# Redesigning an antibody Fv against an excinuclease ABC C subunit domain protein

The target is a bacterial excinuclease ABC C subunit domain protein: MYYTYVLESLASGRHYFGHTQNLEERLTRHNSGKVRSTKAFRPWRLIYYEEFATRSEAFQREQFFKTIEGRQWLKGRGIL

The starting binder, with its heavy chain (HC) and light chain (LC) each numbered sequentially: VH: QITLKESGPTLVKPTQTLTLTCTVSGFSLTKYDIHWIRQPPGKALEWLGVINTLGGANYNAAFMSRLTITKDNSKNQVVLTMNNMDPVDTATYYCARYKIRILYFDYWGQGTLVTVSS VL: DIQMTQSPSSLSASVGDRVTITCKASQDIYNSLAWYQQKPGKAPKLLIYDASKRFTGVPDRFSGSGYGTDFTFTISSLQPEDIATYFCQQYLSILTTFGQGTKLEIK

Modelled complex:
């Protein structure tokens, strides 16, 4: 299983979008400073995810979340 | 008025499959995740799993092999199916809504006690 | 899994007493902790979220504090209607876990 996920920074309120096979391991990597793009805004909370059968589906969903339409979709559901 | 209500059998024999339905009102299943949590008599709450707004489900690893959560947005229903019930699965079963983004449970159903005995 | 260890398991106190309950997380959960009240035969009710913020309609006598792994829940002046089991929940991720609970009784 693959996951598209949304993080929220507890320090800044910023959001990060990614995909992974293991949500808890990936969250630990973000919070331990092992991901360059998220290191500066630690700590992070996993606030939302979606499950997919393939990595390609999860990646495409991540790309959607990074668009204006994707952010509007997330805001409309109270995620952002 | 936001409500959740669990329904289904209150007595199940060992090895049988439990099916519980959570019927919601006052909000849309397209906007909120629904979790299933159980409480064995005199014991801590145990998180069973979640179904998200798009129908993706995630399960506690301890129950993953015998647990299925599905939903029908148009019927305002979330369904828990748990195979191969055992007396240790005797518990009050709750469905709960969490507030999206913050991950705590703001509204709970009243719970339904399910007894597993021969 | 992030494990939540709650203490004490039970507690007896008098009306007007200050009551303190603790939860310890097996790893850093920052402020991602909620406290619930569960009266006998009833569903849990949310009291405190983000370690220290009171949920809508929760009386001022209920408070929470902590950050990281060690968290405290306090009832500043115990009332008769506060008889319940209290438990914590971590939600650093949506794959959430609960403390064992503290049963609070009035002397």
């Amino acid at each position: 299983m693959y996951y598209t996920y949304v993080l929220e920074s507890l320090a800044s309120g910023r959001h990060y979008f990614g995909h992974t096979q293991n949500l808890e391991e990936r969250l630990t990597r973000h919070n331990s400073g092992k991901v360059r793009s998220t290191k500066a805004f630690r700590p992070w909370r996993l606030i939302y995810y979606e499950e997919f059968a393939t990595r390609s589906e999860a990646f495409q969903r991540e790309q959607f979340f990074k668009t204006i339409e994707g952010r509007q979709w997330l805001k409309g559901r109270g995620i952002l | 008025q936001i409500t959740l209500k669990e329904s289904g059998p209150t007595l199940v024999k060992p090895t049988q499959t439990l099916t519980l339905t959570c019927t919601v009102s006052g909000f849309s299943l397209t906007k909120y995740d629904i979790h299933w949590i159980r409480q064995p008599p005199g014991k801590a709450l145990e998180w069973l799993g979640v179904i998200n707004t798009l129908g993706g489900a995630n399960y506690n690893a301890a129950f993953m092999s015998r647990l299925t959560i599905t939903k029908d947005n148009s019927k305002n229903q979330v369904v828990l199916t748990m195979n191969n019930m055992d007396p240790v699965d005797t518990a009050t079963y709750y469905c709960a809504r969490y507030k999206i983004r913050i991950l705590y449970f703001d509204y709970w159903g009243q719970g339904t006690l399910v007894t597993v005995s021969s | 899994d992030i494990q939540m260890t709650q203490s004490p398991s039970s507690l007896s106190a008098s009306v007007g007493d200050r009551v303190t309950i603790t939860c310890k997380a097996s790893q850093d959960i920052y402020n991602s902790l909620a406290w619930y009240q569960q009266k006998p035969g009833k569903a849990p009710k949310l009291l405190i979220y983000d370690a220290s913020k009171r949920f809508t309609g929760v009386p001022d006598r209920f408070s929470g504090s902590g950050y990281g792994t060690d968290f405290t829940f306090t009832i500043s002046s115990l009332q008769p209607e506060d008889i319940a089991t209290y438990f914590c929940q971590q939600y650093l991720s949506i794959l959430t876990t609960f403390g064992q609970g503290t049963k609070l009784e009035i002397k």

All structures and binding effects here are computed predictions, not measurements.

## Round 1: HC R101L / LC N31Y

What happens if CDR-H3 trades an arginine for leucine while CDR-L1 gains a tyrosine? Computed binding is about unchanged, and the starting design remains the baseline. HC Arg101 forms a salt bridge with target Glu8 and lies against target Ile79 and Leu80, whereas leucine only grazes that region. LC Tyr31 exchanges a hydrogen bond to target Arg45 for packing against target Leu10 and a bond to its backbone. A gain may be offsetting a loss.

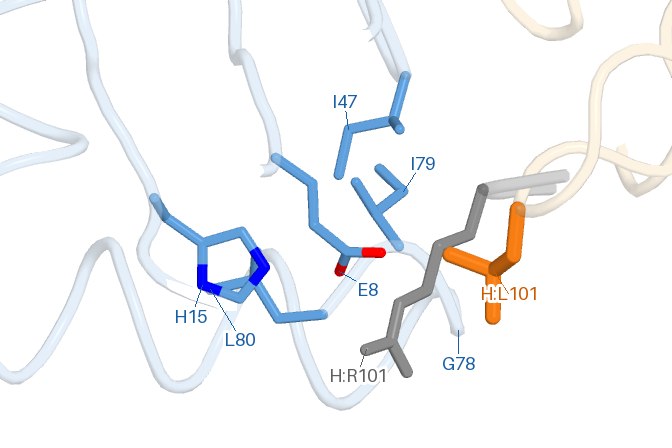
HC R101L, with the old side chain gray, the new one orange and target residues, including Glu8, Ile79 and Leu80, blue. In every panel, a dashed line is a polar contact in that particular model; only those that persist from model to model count as bonds in the text.

## Round 2: LC N31D/S32A

How does CDR-L1 fare with an added negative charge and one less hydroxyl? The variant is predicted to bind more weakly and is set aside. In the baseline, LC Asn31 and LC Ser32 both hydrogen-bond to target Arg45. Alanine cannot make serine's bond, a plausible cost, but the variant's placement is too uncertain to read.

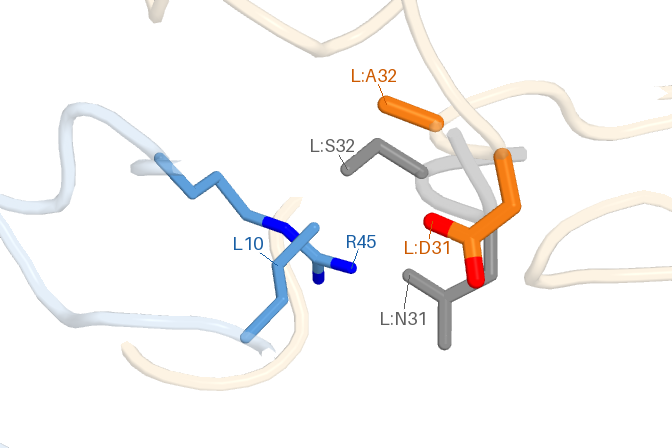
LC N31D/S32A near target Leu10 and Arg45.

## Round 3: HC R101G / LC L92S

What if CDR-H3 and CDR-L3 each take a much smaller residue? Computed binding goes down sharply, so the baseline stays. No reliable arrangement emerges, but glycine cannot supply the salt bridge to target Glu8, and serine is probably a poor substitute for leucine against target Leu27.

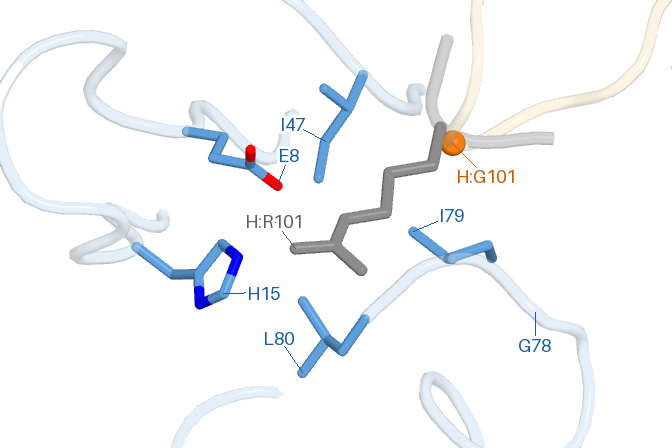
HC R101G near target Glu8, Ile79 and Leu80.

## Round 4: HC N52F/I102K

What do a phenylalanine in CDR-H2 and a lysine in CDR-H3 do? This design is predicted to bind more tightly and becomes the baseline. HC Asn52 only brushes target Tyr49, while HC Phe52 rests against target Tyr48 and Arg77, whose flat groups suit an aromatic ring. HC Lys102, like the isoleucine before it, hardly meets target Arg45.

The binder also shifts, pairing the backbone of LC Ile94 with that of target Leu46 and loosening CDR-H3 from target Ile79. Neither substitution can take the credit alone.

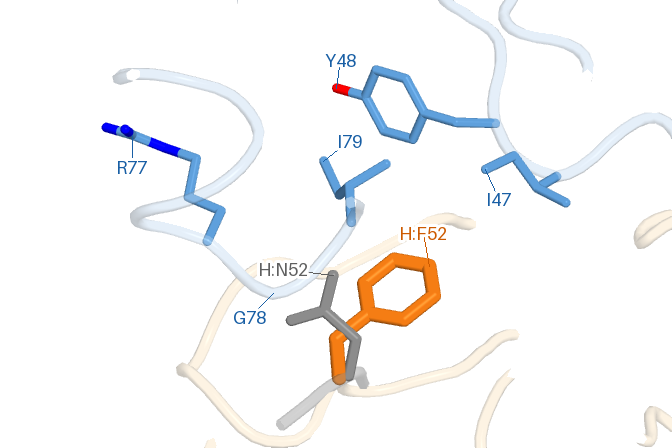
HC N52F near target Tyr48 and Arg77, with the old binder superposed on the new pose.

## Round 5: LC Q27D/L95T

How about aspartate in CDR-L1 and threonine in CDR-L3? Computed binding drops steeply, and both are discarded. In the baseline, LC Gln27 skims target Thr28 and LC Leu95 leans on target Tyr49. Shorter, more polar threonine may lose that hydrophobic contact, though there is no dependable model to check.

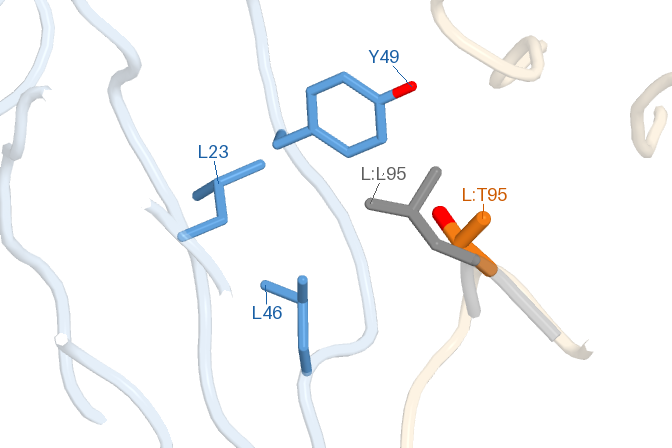
LC L95T near target Leu23, Leu46 and Tyr49, with the variant superposed on the earlier pose.

## Round 6: HC G56N / LC Y91H

What follows from asparagine in CDR-H2 and histidine in CDR-L3? Computed binding goes up, and both join the baseline. HC Asn56 hydrogen-bonds to target Tyr48, where glycine had no side chain to offer. LC His91 keeps its position's backbone bond to target Arg45 and adds one from the side chain, while LC Asp50 forms a salt bridge with the same arginine. Better polar pairing at either site could explain the gain.

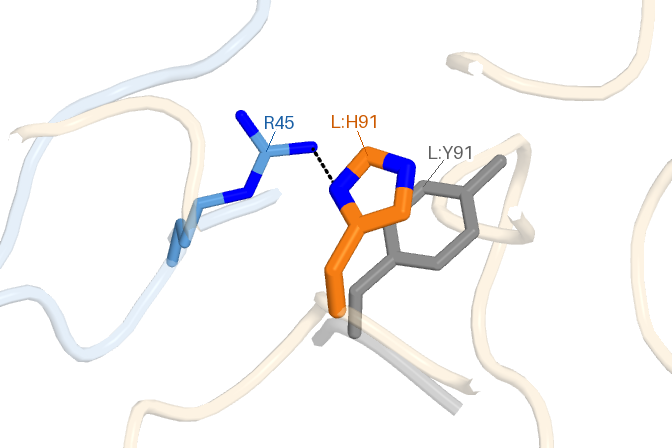
LC Y91H beside target Arg45.

## Round 7: HC R101S / LC S32A

What is the effect of serine in CDR-H3 with alanine in CDR-L1? The pair is predicted to bind more weakly and is not kept. HC Ser101 loses the salt bridge to target Glu8 and the packing against target Ile79 and Leu80, and LC Ala32 lets go of target Arg45. New contacts between HC Thr53 and target Arg77 apparently do not compensate.

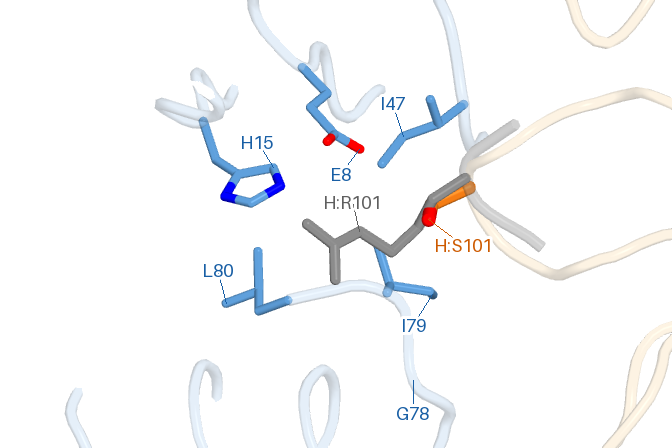
HC R101S near target Glu8, Ile79 and Leu80.

## Round 8: HC N56G/K102I

What if these two positions return to their starting residues? Computed binding falls a long way, so the baseline holds. Glycine gives up the hydrogen bond to target Tyr48, while HC position 102 stays at the fringe of target Arg45 either way. The lost bond is the visible suspect, but lysine may contribute something the contacts miss.

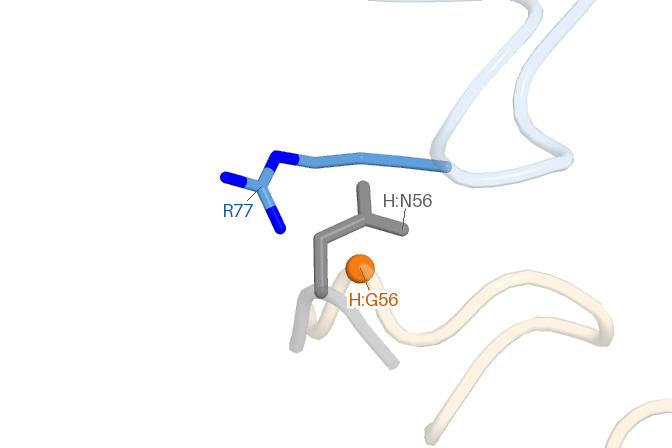
HC N56G near target Arg77, with the old binder superposed on the new pose.

## Round 9: HC F52L/L103I

How do swaps among hydrophobic residues in CDR-H2 and CDR-H3 turn out? The variant is predicted to bind far more weakly and is dropped. HC Leu52 scarcely reaches target Tyr48, where phenylalanine sits snugly. HC Ile103 still meets target Arg45 and Ile47. The missing ring seems the likelier cause, although isoleucine's different branching may also matter.

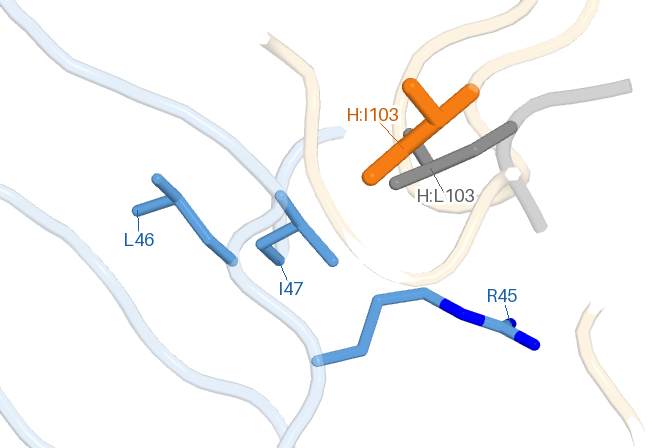
HC L103I beside target Arg45, Leu46 and Ile47.

## Round 10: HC K102S / LC L95R

What if CDR-H3 loses a positive charge and CDR-L3 gains one? Computed binding goes down, leaving the baseline in place. HC Ser102 adds a backbone hydrogen bond to target Arg45. LC Arg95 retains leucine's contacts with target Leu23 and Tyr49, but not with target Glu24. Placing a charge against hydrophobic residues may be costly, as may losing the lysine.

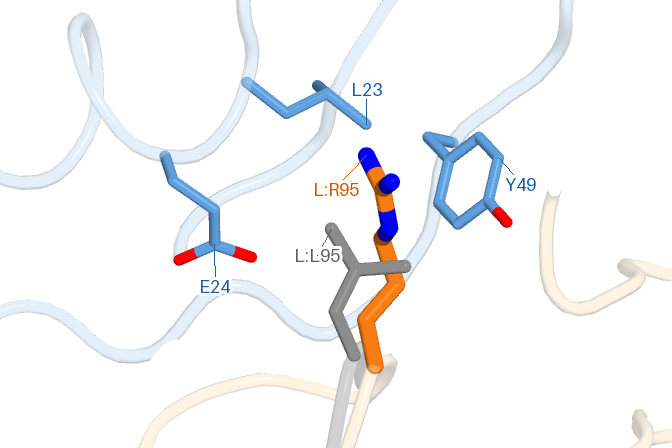
LC L95R near target Leu23, Glu24 and Tyr49.

## Round 11: HC R101D / LC H91T

What does a charge reversal in CDR-H3 do alongside threonine in CDR-L3? This design is predicted to bind more weakly and is passed over. HC Asp101 gains a backbone bond to target Arg45 but, being acidic, cannot form the salt bridge with target Glu8. LC Thr91 loses histidine's hydrogen bonds to target Arg45. Either loss could be responsible.

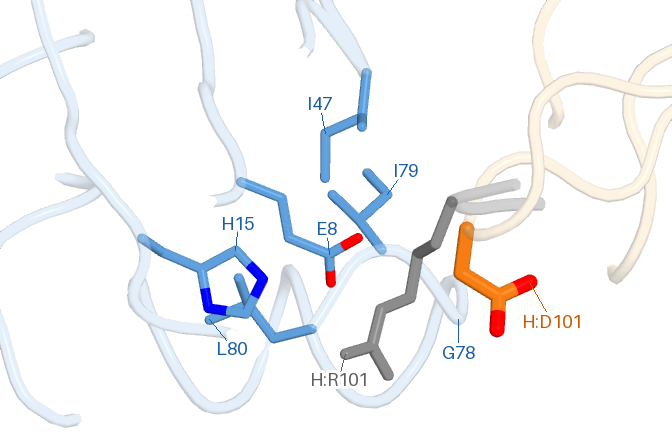
HC R101D near target Glu8, Ile79 and Leu80.

## Round 12: HC R101V / LC H91D

And with valine and aspartate at those same positions? Computed binding goes down markedly, and the baseline is retained. Aspartate might look like a natural partner for target Arg45, but the complex cannot be modelled with confidence. Valine lacks both the reach and the charge that HC Arg101 offers target Glu8.

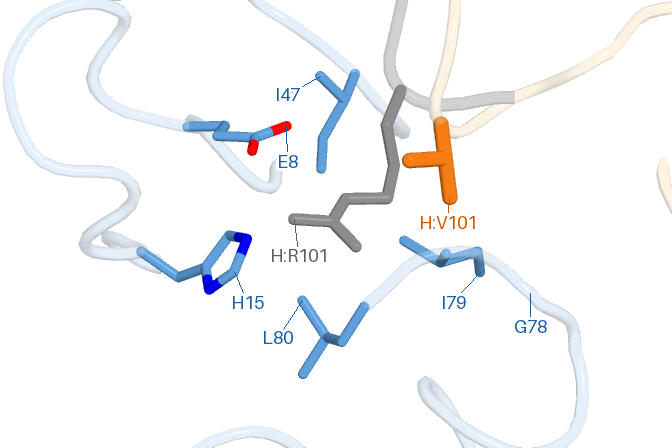
HC R101V near target Glu8, Ile79 and Leu80.

## Round 13: HC D33A/T53R

What comes of removing an acid from CDR-H1 and adding arginine to CDR-H2? Computed binding rises, making this the baseline. HC Thr53 only grazes target Arg77, whereas the longer HC Arg53 lies along target Arg77 and Gly78. Its CDR-H2 neighbours gain contacts with target Gly76, Arg77 and Ile79, although contact with target Trp73 and the salt bridge from LC Asp50 are lost.

Broader packing may outweigh the proximity of two arginines. HC position 33 has no consistent target contact before or after, but an indirect effect remains possible.

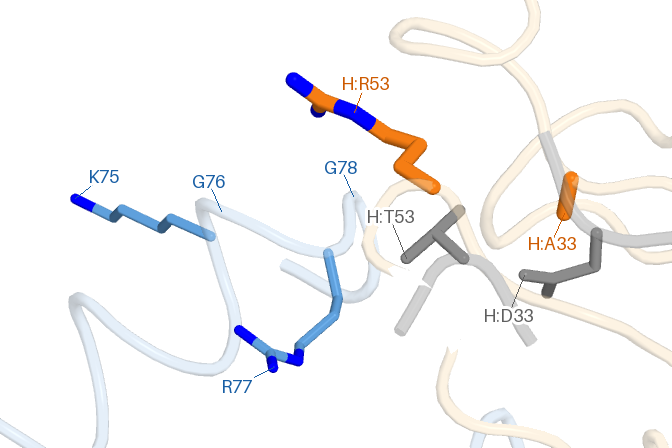
HC D33A/T53R with target Lys75 through Gly78.

## Round 14: HC R53Y / LC I94V

How does tyrosine at that CDR-H2 position fare with valine in CDR-L3? The variant is predicted to bind more weakly and goes no further. HC Tyr53 preserves arginine's packing and adds a backbone bond with target Arg77. LC Val94, one carbon smaller than isoleucine, keeps its backbone bond with target Leu46 but stops packing against it, which may account for the decline.

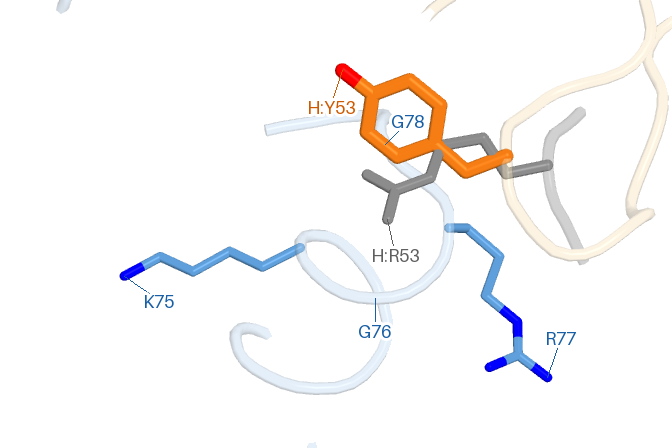
HC R53Y beside target Arg77 and Gly78.

## Round 15: HC N56W/R101I

What about tryptophan in CDR-H2 and isoleucine in CDR-H3? Computed binding falls sharply, so neither is adopted. The residues they replace supply a hydrogen bond to target Tyr48 and the salt bridge to target Glu8. Lost polar pairing or crowding by tryptophan is plausible, but the binder's position is unresolved.

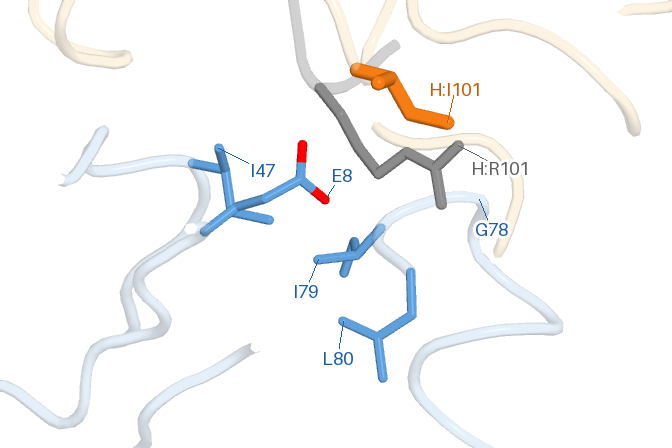
HC R101I near target Glu8, Ile47 and Ile79, with the variant superposed on the earlier pose.

## Round 16: HC L103N / LC L92V

What happens when CDR-H3 and CDR-L3 each exchange a leucine? The design is predicted to bind much more weakly, and the leucines stay. HC Asn103 bonds to the backbone of target Leu46 but loses packing with target Ile47. LC Val92 keeps its backbone pairing yet no longer rests on target Leu27. Added polar contacts seem unable to replace this hydrophobic fit.

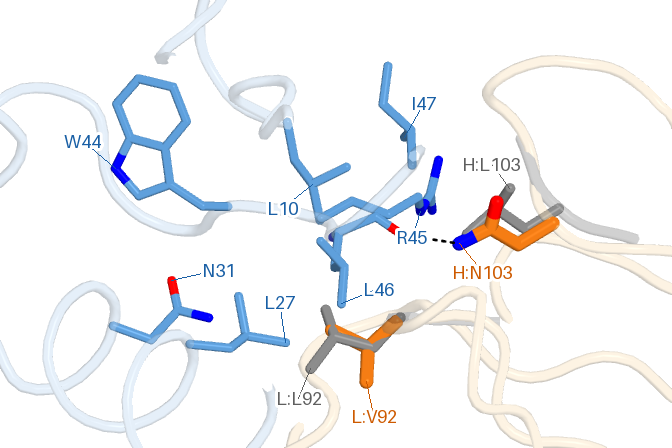
HC L103N and LC L92V near target Leu27, Arg45, Leu46 and Ile47.

## Round 17: HC N58V / LC S93Y

What if CDR-H2 takes a valine and CDR-L3 a tyrosine? Computed binding goes down greatly, and the baseline stands. LC Tyr93 presses against target Leu23, Glu24, Leu27 and Leu46, where serine makes only glancing contact, while LC Leu95 loses target Leu23. HC Val58 meets target Tyr48 and Tyr49 but forfeits asparagine's hydrogen bond to the latter's backbone. That loss, or crowding by tyrosine, may outweigh the added packing.

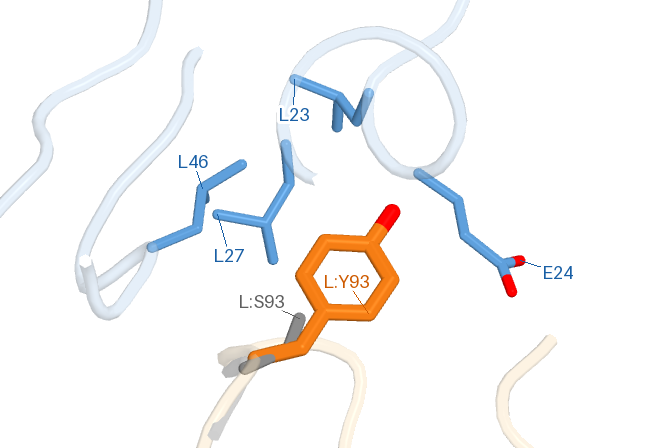
LC S93Y near target Leu23, Glu24, Leu27 and Leu46.

## Round 18: LC Y30M/L95I

How do methionine in CDR-L1 and isoleucine in CDR-L3 compare with the baseline? The pair is predicted to bind far more weakly and is left out. LC Met30 still lies against target Asn31 and Pro43 but lacks tyrosine's hydrogen bond to the former's backbone. LC Ile95 keeps target Tyr49 and loses target Leu23. Both losses may contribute.

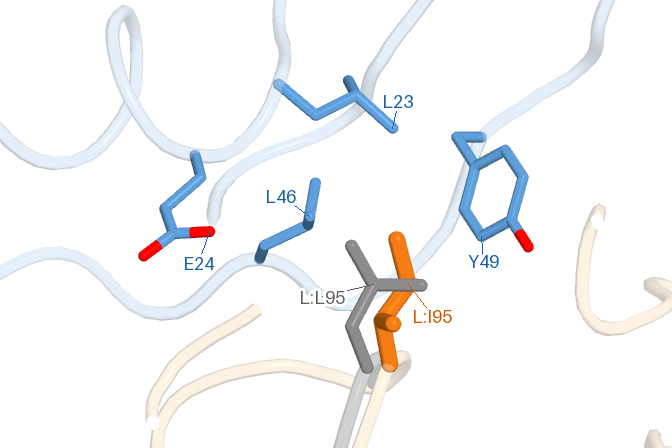
LC L95I near target Leu23 and Tyr49.

## What the predictions favor

The best design comes from round 13 and carries HC D33A/N52F/T53R/G56N/I102K with LC Y91H. It is predicted to bind far more tightly than the start.

Its sequence is: VH: QITLKESGPTLVKPTQTLTLTCTVSGFSLTKYAIHWIRQPPGKALEWLGVIFRLGNANYNAAFMSRLTITKDNSKNQVVLTMNNMDPVDTATYYCARYKIRKLYFDYWGQGTLVTVSS VL: DIQMTQSPSSLSASVGDRVTITCKASQDIYNSLAWYQQKPGKAPKLLIYDASKRFTGVPDRFSGSGYGTDFTFTISSLQPEDIATYFCQQHLSILTTFGQGTKLEIK

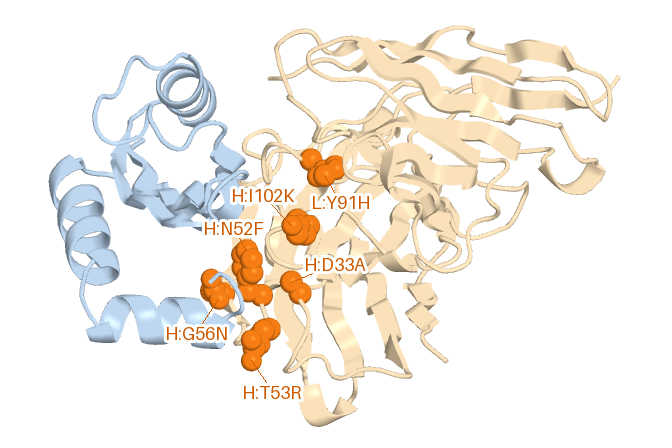
The final complex, with the target pale blue, the binder pale orange and side chains that differ from the start as orange spheres.

The predictions favor a binder centred on the target strand from Arg45 to Tyr49. LC Leu92 and LC Ile94 pair their backbones with target Leu46, and LC Ser32 and LC His91 offer polar side chains to target Arg45. HC Asn56 and HC Asn58 hydrogen-bond to target Tyr48 and the backbone of target Tyr49, with aromatic HC Phe52 alongside.

Around this core, they favor closely fitted hydrophobic side chains: HC Leu103 on target Ile47, LC Leu92 on target Leu27, LC Ile94 on target Leu46, and LC Leu95 on target Leu23 and Tyr49. At the edges, long HC Arg53 follows target Arg77 and Gly78, LC Tyr30 bonds to target Asn31, and HC Arg101 links target Glu8 with the target's hydrophobic tail.

They disfavor shortening or rebranching those hydrophobic residues and trading the hydrogen bonds for bulk. Variants without HC Arg101 also fare worse, except for leucine paired with LC N31Y, which holds level. An extra salt bridge is no guarantee, since the one from LC Asp50 to target Arg45 returns in several variants with lower computed binding. Because the substitutions come in pairs, each single-position preference remains an inference.